# Designing a minibinder for a Pseudomonas HEAT repeat-containing protein

The target is a HEAT repeat-containing protein from Pseudomonas.

Target sequence: MSREDLDNFRALDDSRKIEFLAHVDEFLELDFATFLAWLACDPEQDDLLRIEAIKVIGLYKGNYDGHLIQQKILSLALEQDEDDEIRVYAFNAVSHLEVSNAEIDASAQTVLSDEYILIKAAAFSLIAQHKHLLVAQAALRAIQGDEEFGKAARRELGTLS

Starting binder: MESFKEIVEKILKGIKASPKVRDLLLKLAKEADSLVAKLKPVENSGSSSDESDRLAERLNPQISPLAPQLIIVAEIIRDRNNR

Computed backbone of the complex, before any changes:
């Protein structure tokens, strides 16, 4: 999608932006993906629009390094003052992307916290989807003694292949 | 195959979840069922297509984490209710 496409998107009202994002099915240019990450993280934007932006970023593939976009969405997922639903969508969006050791560690701290159960479950699912990584295996071992998630962690460690 | 909505409804009948947990789980299940419905006609169309591959890549991140999340949340809530 070109710079002109981004300019046209920015001029749409919220309803039309939501409809446009629901139909994205091609690779994003860096400028567009960067704008969607900003939109997802802006608390002044409509929550439904922010969620659609998060979903599109979760599908994101491009011919450039998306690391800063991934960091921005994970920061949103880890933000304790953010809406719980948005945090769950943000964790799900990042879960299929490449994640750093630090991001796995931060997700493990979320699992071991006293936060909302669906946020902790989303953070756990992110770790489990990366269980081929040594850092994720270490995180699962750290979780296996937890009263809430210990059974799930032992199950994931038992299915490494 | 049983739908995500059916799985969530069975889980919610067997446990006492807060309205907030119940509402978000049902919303996520509804979205996952909609995404799966979009995939089935494309997968059944026969020969490989770029449209099928792009759709699958678009939808997998929102489907793949849901089933593990549902199982784990159900186990935790059942353990709380049995204590």
């Amino acid at each position: 999608m070109s710079r002109e496409d981004l300019d046209n998107f920015r001029a749409l009202d919220d309803s039309r932006k939501i409809e446009f994002l629901a139909h994205v099915d091609e690779f994003l240019e860096l400028d567009f993906a960067t704008f969607l990450a900003w939109l997802a993280c802006d608390p002044e934007q409509d929550d439904l629009l922010r969620i659609e932006a998060i979903k599109v970023i979760g599908l994101y593939k491009g011919n450039y390094d998306g690391h800063l976009i991934q960091q921005k969405i994970l920061s949103l997922a880890l933000e304790q003052d953010e809406d719980d639903e948005i945090r769950v969508y943000a964790f799900n969006a990042v879960s299929h992307l490449e994640v750093s050791n630090a991001e796995i560690d931060a997700s493990a701290q979320t699992v071991l916290s006293d936060e909302y159960i669906l946020i902790k479950a989303a953070a756990f699912s992110l770790i489990a989807q990366h269980k081929h990584l040594l850092v994720a295996q270490a995180a699962l071992r750290a979780i296996q003694g937890d009263e809430e998630f210990g059974k799930a962690a032992r199950r994931e460690l038992g299915t490494l292949s | 195959m049983e739908s995500f909505k059916e799985i969530v409804e069975k889980i919610l009948k067997g446990i006492k979840a807060s309205p907030k947990v119940r509402d978000l789980l049902l919303k996520l299940a509804k979205e996952a069922d909609s995404l799966v419905a979009k995939l089935k006609p494309v997968e059944n169309s026969g020969s490989s297509s770029d449209e099928s591959d792009r759709l699958a890549e678009r939808l997998n991140p929102q489907i793949s984490p849901l089933a593990p999340q549902l199982i784990i949340v159900a186990e935790i809530i059942r353990d709380r209710n049995n204590r």

All structures and binding outcomes here are computed; none is measured.

## The middle of helix 3

Round 1. How does the binder substitution P65->N affect binding?

Prediction: Binding improves greatly. The binder's P65 hydrogen-bonds to target S125 only through the backbone. Asparagine keeps that link and adds side-chain hydrogen bonds to target N92, S95 and S125. Its amide can both donate and accept such bonds, which probably suits this polar patch. The variant becomes the working design.

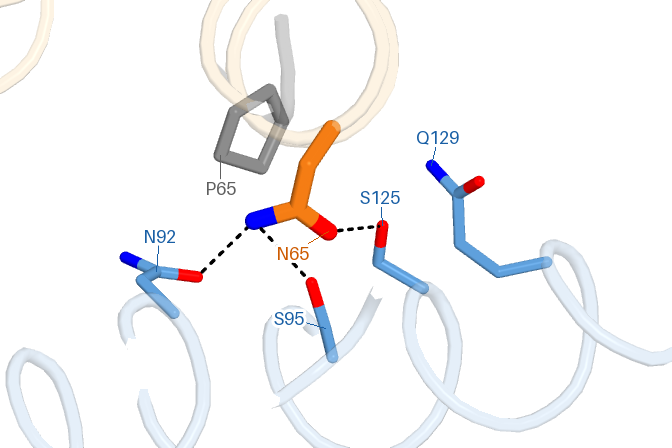
P65->N beside target N92, S95, S125 and Q129, with the old side chain gray, the new one orange and target residues blue. In every panel, a dashed line is a polar contact in that particular model; only those that persist from model to model count as bonds in the text.

## Along helices 2 and 3

Round 2. Would a variant with L24->Y and S64->Q outcompete the working design?

Prediction: Plausibly not; they look evenly matched. On helix 2, L24 lies against target E85, V88, Y116 and L118. Tyrosine keeps V88 and L118, meets Y89 and hydrogen-bonds to N92, perhaps an even trade. On helix 3, Q64 gives up only a faint contact with target Q129. Neither substitution is kept.

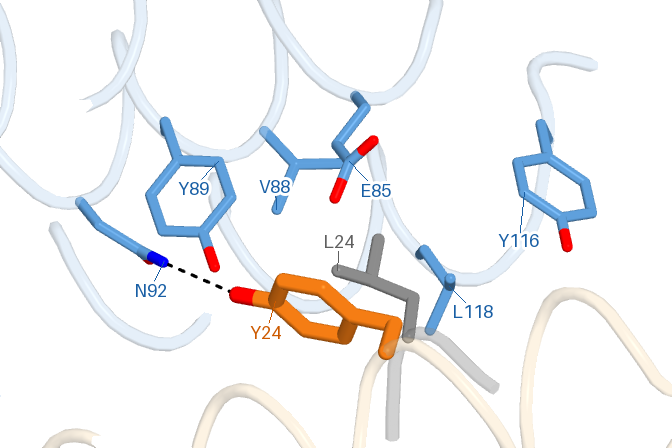
L24->Y among target E85, V88, Y89, N92, Y116 and L118.

Round 3. Is E75->D worth making in the binder?

Prediction: Not for binding; no change is expected. The shorter acid on helix 3 loses the salt bridge to target R155, suggesting that this pairing is dispensable. The working design keeps E75.

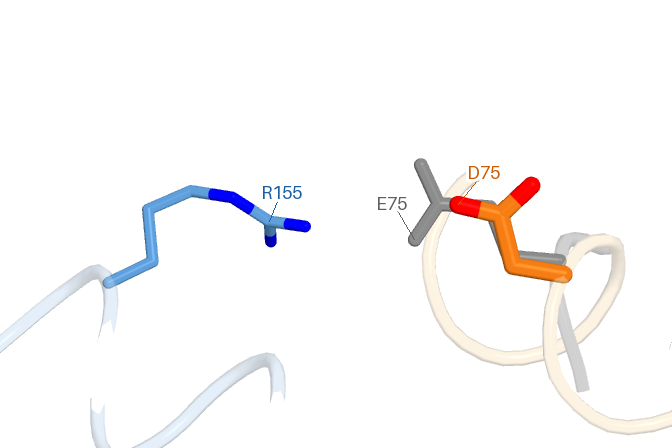
E75->D near target R155.

Round 4. Does L35->V impair binding?

Prediction: No, binding is left intact. On helix 2, the binder's L35 rests against target L59, while the smaller valine finds no lasting partner. That hydrophobic contact apparently contributes little. The substitution is not kept.

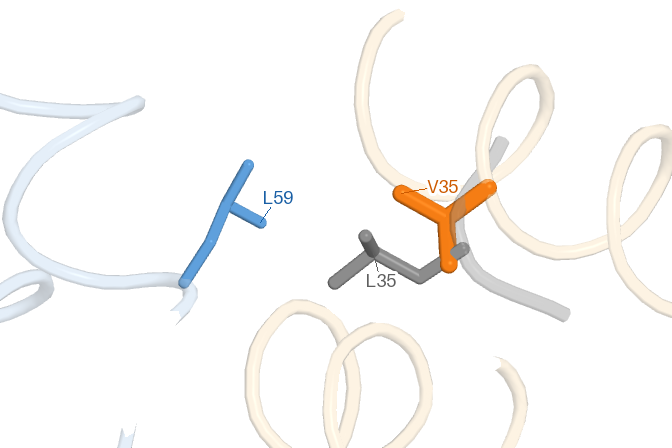
L35->V near target L59.

Round 5. If we swap in L24->E, L35->Q and R58->T, does the binder hold the target any differently?

Prediction: Yes, its hold weakens. E24 hydrogen-bonds to target Y116 but brings a negative charge close to target E85. Q35 only grazes target L59. On helix 3, T58 keeps arginine's bond to the backbone of target L59 but loses its contacts with F27 and Y60. Since uncharged tyrosine is tolerated at binder position 24, repulsion is a plausible cause, though no substitution is tested alone. All three are dropped.

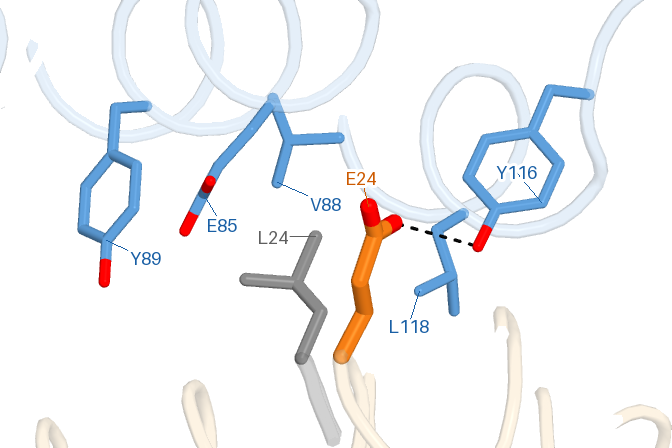
L24->E among target E85, V88, Y89, Y116 and L118.

## The length of helix 3

Round 6. After L59->A, L66->R and I76->V, does the binder attach better?

Prediction: No, it attaches less well. Binder positions 59 and 66 have at most marginal contact before and after. I76 sits against target I117, E148 and F149, whereas the smaller valine meets F124 and F149. The binder also shifts, and its K20 and V21 lose contacts with target Y116. The altered fit may explain the loss, but no single substitution can be blamed. The working design stands.

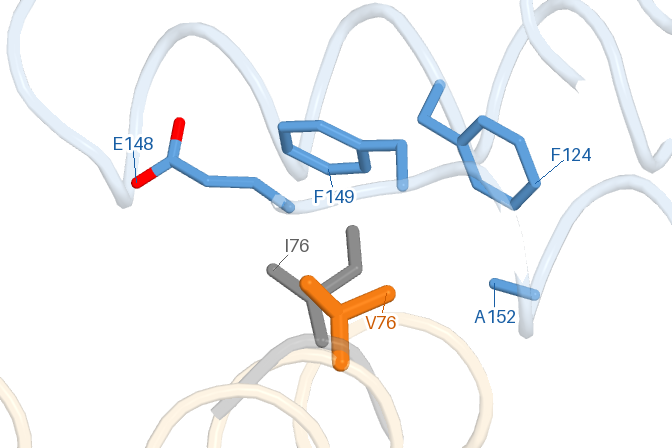
I76->V with target F124, E148, F149 and A152, the old binder laid onto the new pose.

Round 7. What is the binding outcome of Q69->P?

Prediction: Binding is severely impaired. The binder's Q69 hydrogen-bonds to target N92 and nestles against A121, A122 and S125. Proline loses that bond and the A122 contact, and binder N65 also lets go of target N92. Lacking a backbone amide hydrogen, proline may distort helix 3 as well. Q69 stays.

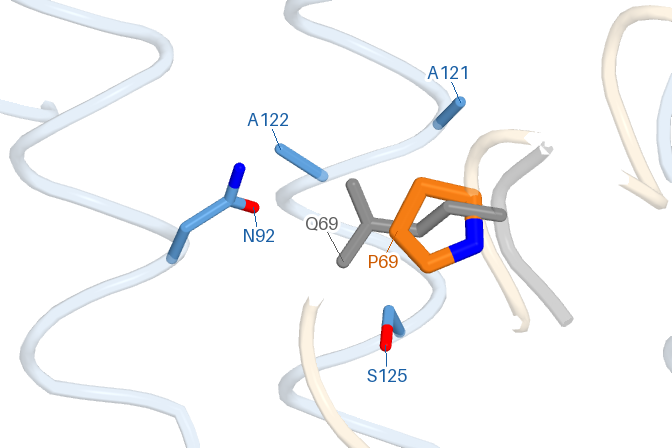
Q69->P beside target N92, A121, A122 and S125.

Round 8. Would a variant with E51->K and P68->N outcompete the working design?

Prediction: Yes, plausibly it would. Neither original residue has a steady partner. K51 hydrogen-bonds to the backbone of target D25, in an acidic loop that should suit lysine better than glutamate. N68 only brushes target S125, A128 and E156, though removing a proline may relax the helix. Either substitution could be responsible, and both enter the working design.

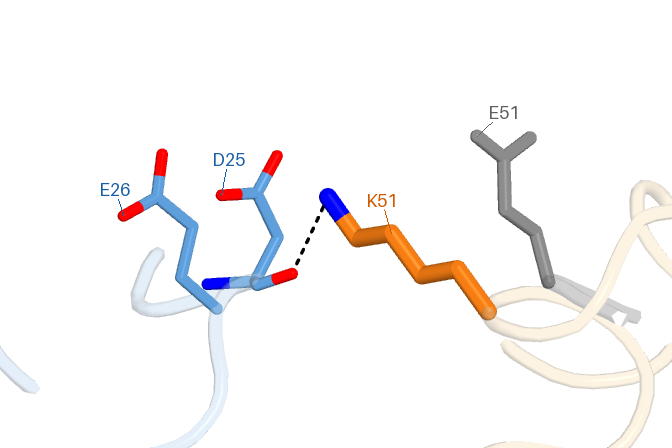
E51->K near target D25 and E26.

## The start of helix 2 and the face of helix 3

Round 9. Are K20->L and Q69->F worth making?

Prediction: Probably not; binding is expected to fall. On helix 2, K20 forms a salt bridge with target D84 and a backbone hydrogen bond with Y116, while leucine merely skims Y116. F69 lies against target A121 and A122, but its ring cannot replace glutamine's hydrogen bond to N92. Both substitutions remove polar links, so either may contribute. Neither is kept.

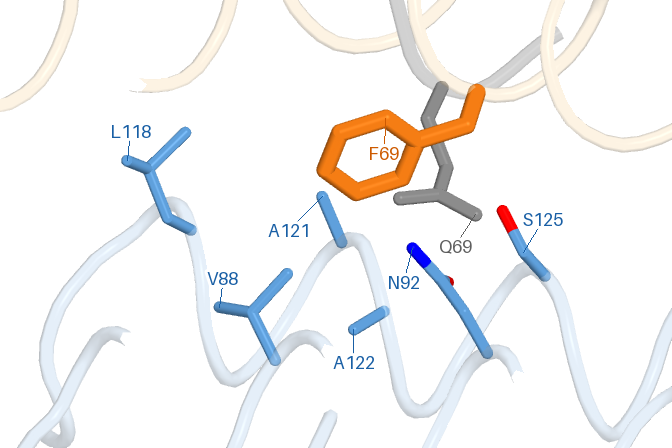
Q69->F among target V88, N92, L118, A121, A122 and S125.

Round 10. Do V21->T, R58->N and Q62->A impair binding?

Prediction: No, they improve it. Threonine is close to valine in size, and its hydroxyl allows a hydrogen bond to target Y116 in place of a nonpolar contact. R58 touches target F27 and bonds to the backbone of G58, whereas asparagine bonds to the backbone of target L59. A62 keeps glutamine's contact with target H96 but leaves L59. Elsewhere, binder N68 gains a hydrogen bond to target S125. The new bonds may explain the gain, but the credit cannot be divided. All three substitutions join the working design.

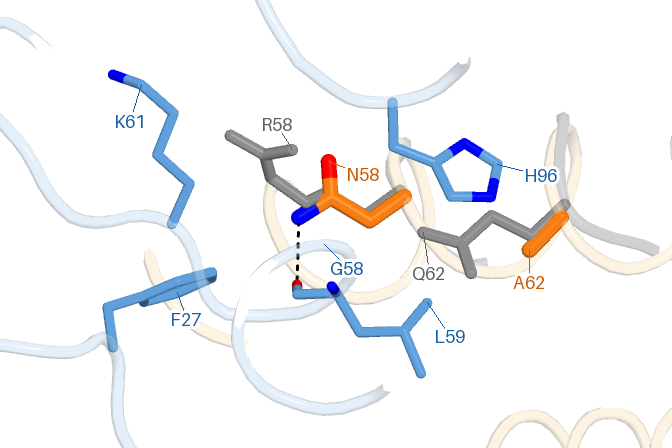
R58->N and Q62->A with target F27, G58, L59, K61 and H96.

Round 11. If we swap in V73->W and I76->E, does the binder's hold change?

Prediction: Yes, it loosens. W73 touches target L118, as valine does, and gains no partner for its bulk. E76 gives up isoleucine's hydrophobic contacts with target I117 and F149 and sets an acid beside target E148. That looks the likelier cause, although the tryptophan is not ruled out. Both are discarded.

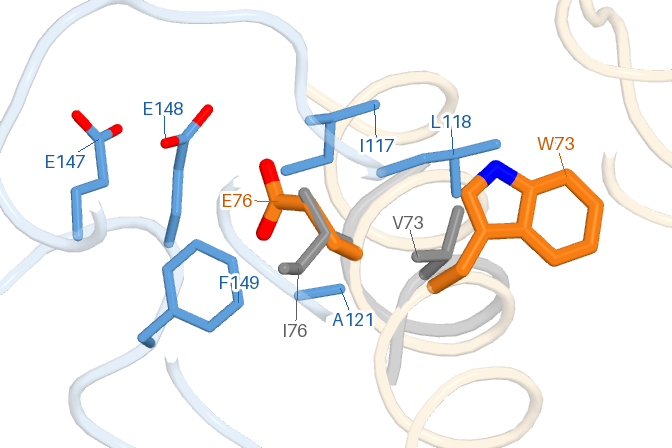
I76->E and V73->W with target I117, L118, A121, E147, E148 and F149.

## Charged and nonpolar patches across the interface

Round 12. After E31->D and A74->L, does the binder attach better?

Prediction: No, about as before. On helix 2, D31 preserves glutamate's salt bridge to target K55 and its contact with Y89, adding a hydrogen bond to that tyrosine. Either acid seems to serve. Binder position 74, on helix 3, has no steady partner as alanine or leucine. The working design is unchanged.

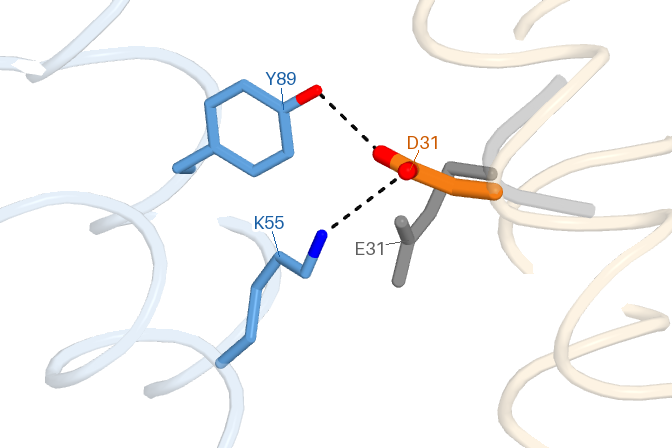
E31->D beside target K55 and Y89.

Round 13. How does I72->V affect binding?

Prediction: Binding is essentially unchanged. Although one carbon smaller, valine at this helix 3 position still reaches target F124, F149 and A152, apparently covering the hydrophobic patch well enough. I72 remains.

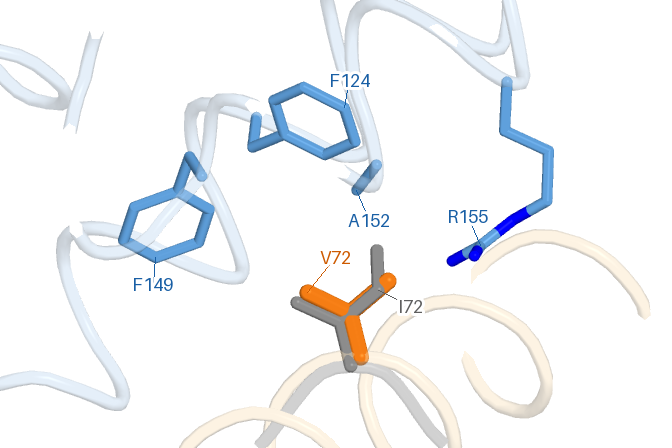
I72->V with target F124, F149, A152 and R155.

Round 14. Would a variant with G14->T and S64->A outcompete the working design?

Prediction: Plausibly not; the two look level. Binder position 14, on helix 1, makes no lasting target contact with either residue. At position 64, serine and alanine alike only graze target Q129, so the hydroxyl seems unnecessary. Neither substitution is carried forward.

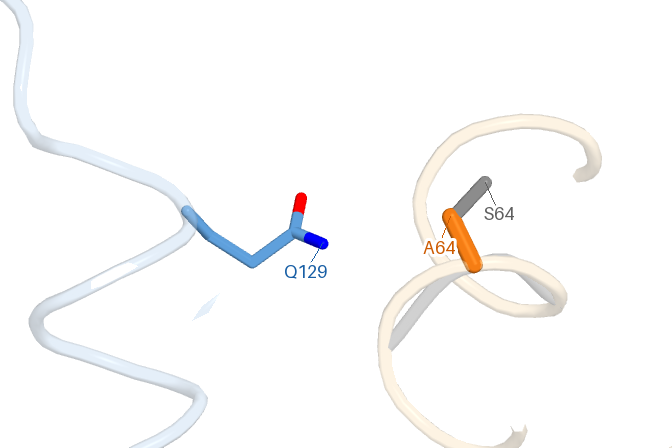
S64->A near target Q129.

Round 15. Is R80->K worth making?

Prediction: Not for binding, which should stay about the same. Near the end of helix 3, lysine keeps arginine's salt bridge to target E148, suggesting that either positive side chain will do. Binder E75 also gains a salt bridge to target K151, with no evident benefit. R80 stays.

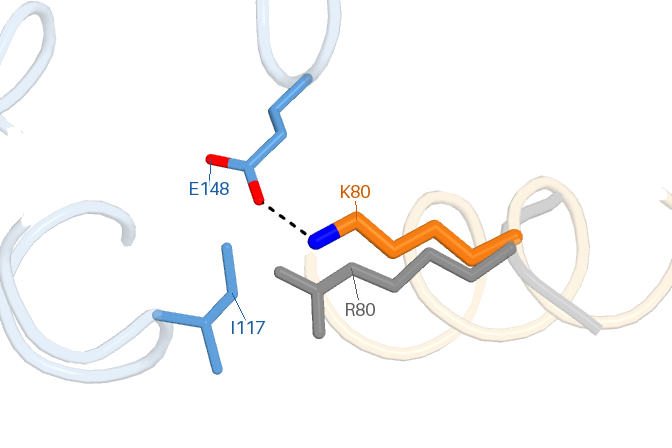
R80->K near target I117 and E148.

Round 16. Do A62->Y and E75->Q impair binding?

Prediction: Yes, binding is impaired. Tyrosine trades alanine's contact with target H96 for L59 and N92, and binder N65 and N68 each lose a hydrogen bond to target S125. Q75 loses the salt bridge to target R155. Because E75->D gives up that bridge at no predicted cost, the bulky tyrosine is the stronger suspect, although glutamine also removes a charge that aspartate keeps. Neither is adopted.

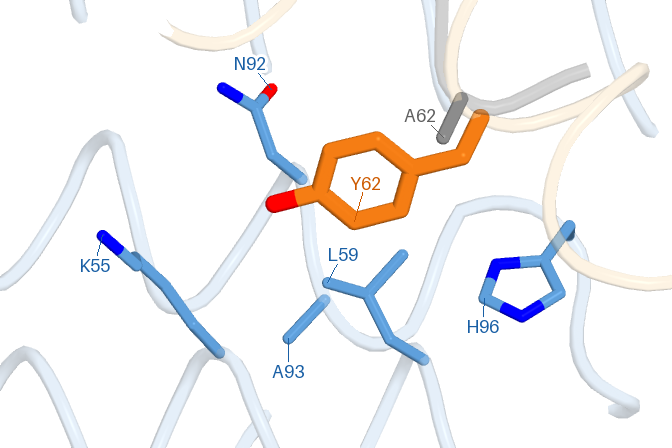
A62->Y among target K55, L59, N92, A93 and H96.

## The whole interface

The best design is the one from round 10, carrying V21->T, E51->K, R58->N, Q62->A, P65->N and P68->N. It is predicted to bind far better than the starting binder.

Final binder: MESFKEIVEKILKGIKASPKTRDLLLKLAKEADSLVAKLKPVENSGSSSDKSDRLAENLNPAISNLANQLIIVAEIIRDRNNR

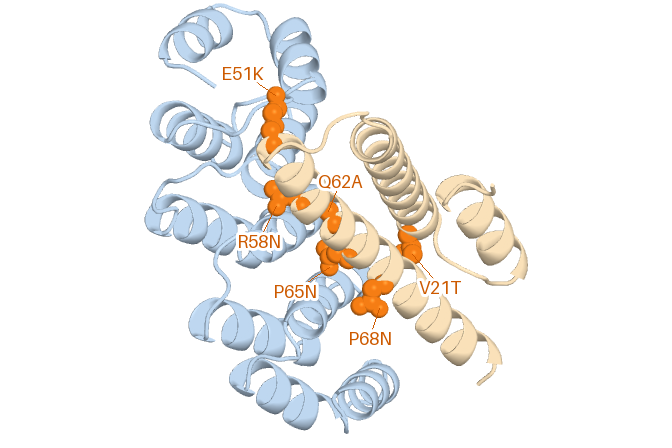
The final complex, with the target pale blue, the binder pale orange and the side chains that differ from the start as orange spheres.

The predictions favor a binder that engages this target through helices 2 and 3, with a polar center. The clearest evidence is for the amides of binder N65 and Q69, which hydrogen-bond to the patch around target N92 and S125. Binder K51 and N68 are favored as a pair, and T21, N58 and a small A62 as a group.

Beside that center, the models favor nonpolar side chains: binder L24 and V73 against target L118, and I72 and I76 around target F149. Tyrosine is tolerated at 24 and valine at 72. Complementary charges line the edges, with binder K20 facing target D84, either acid at 31 facing target K55, and arginine or lysine at 80 facing target E148.

The predictions argue most strongly against proline at binder position 69. With less certainty, since these come with other substitutions, they also disfavor acids at 24 or 76, leucine at 20, valine at 76, and aromatic rings at 62 or 69.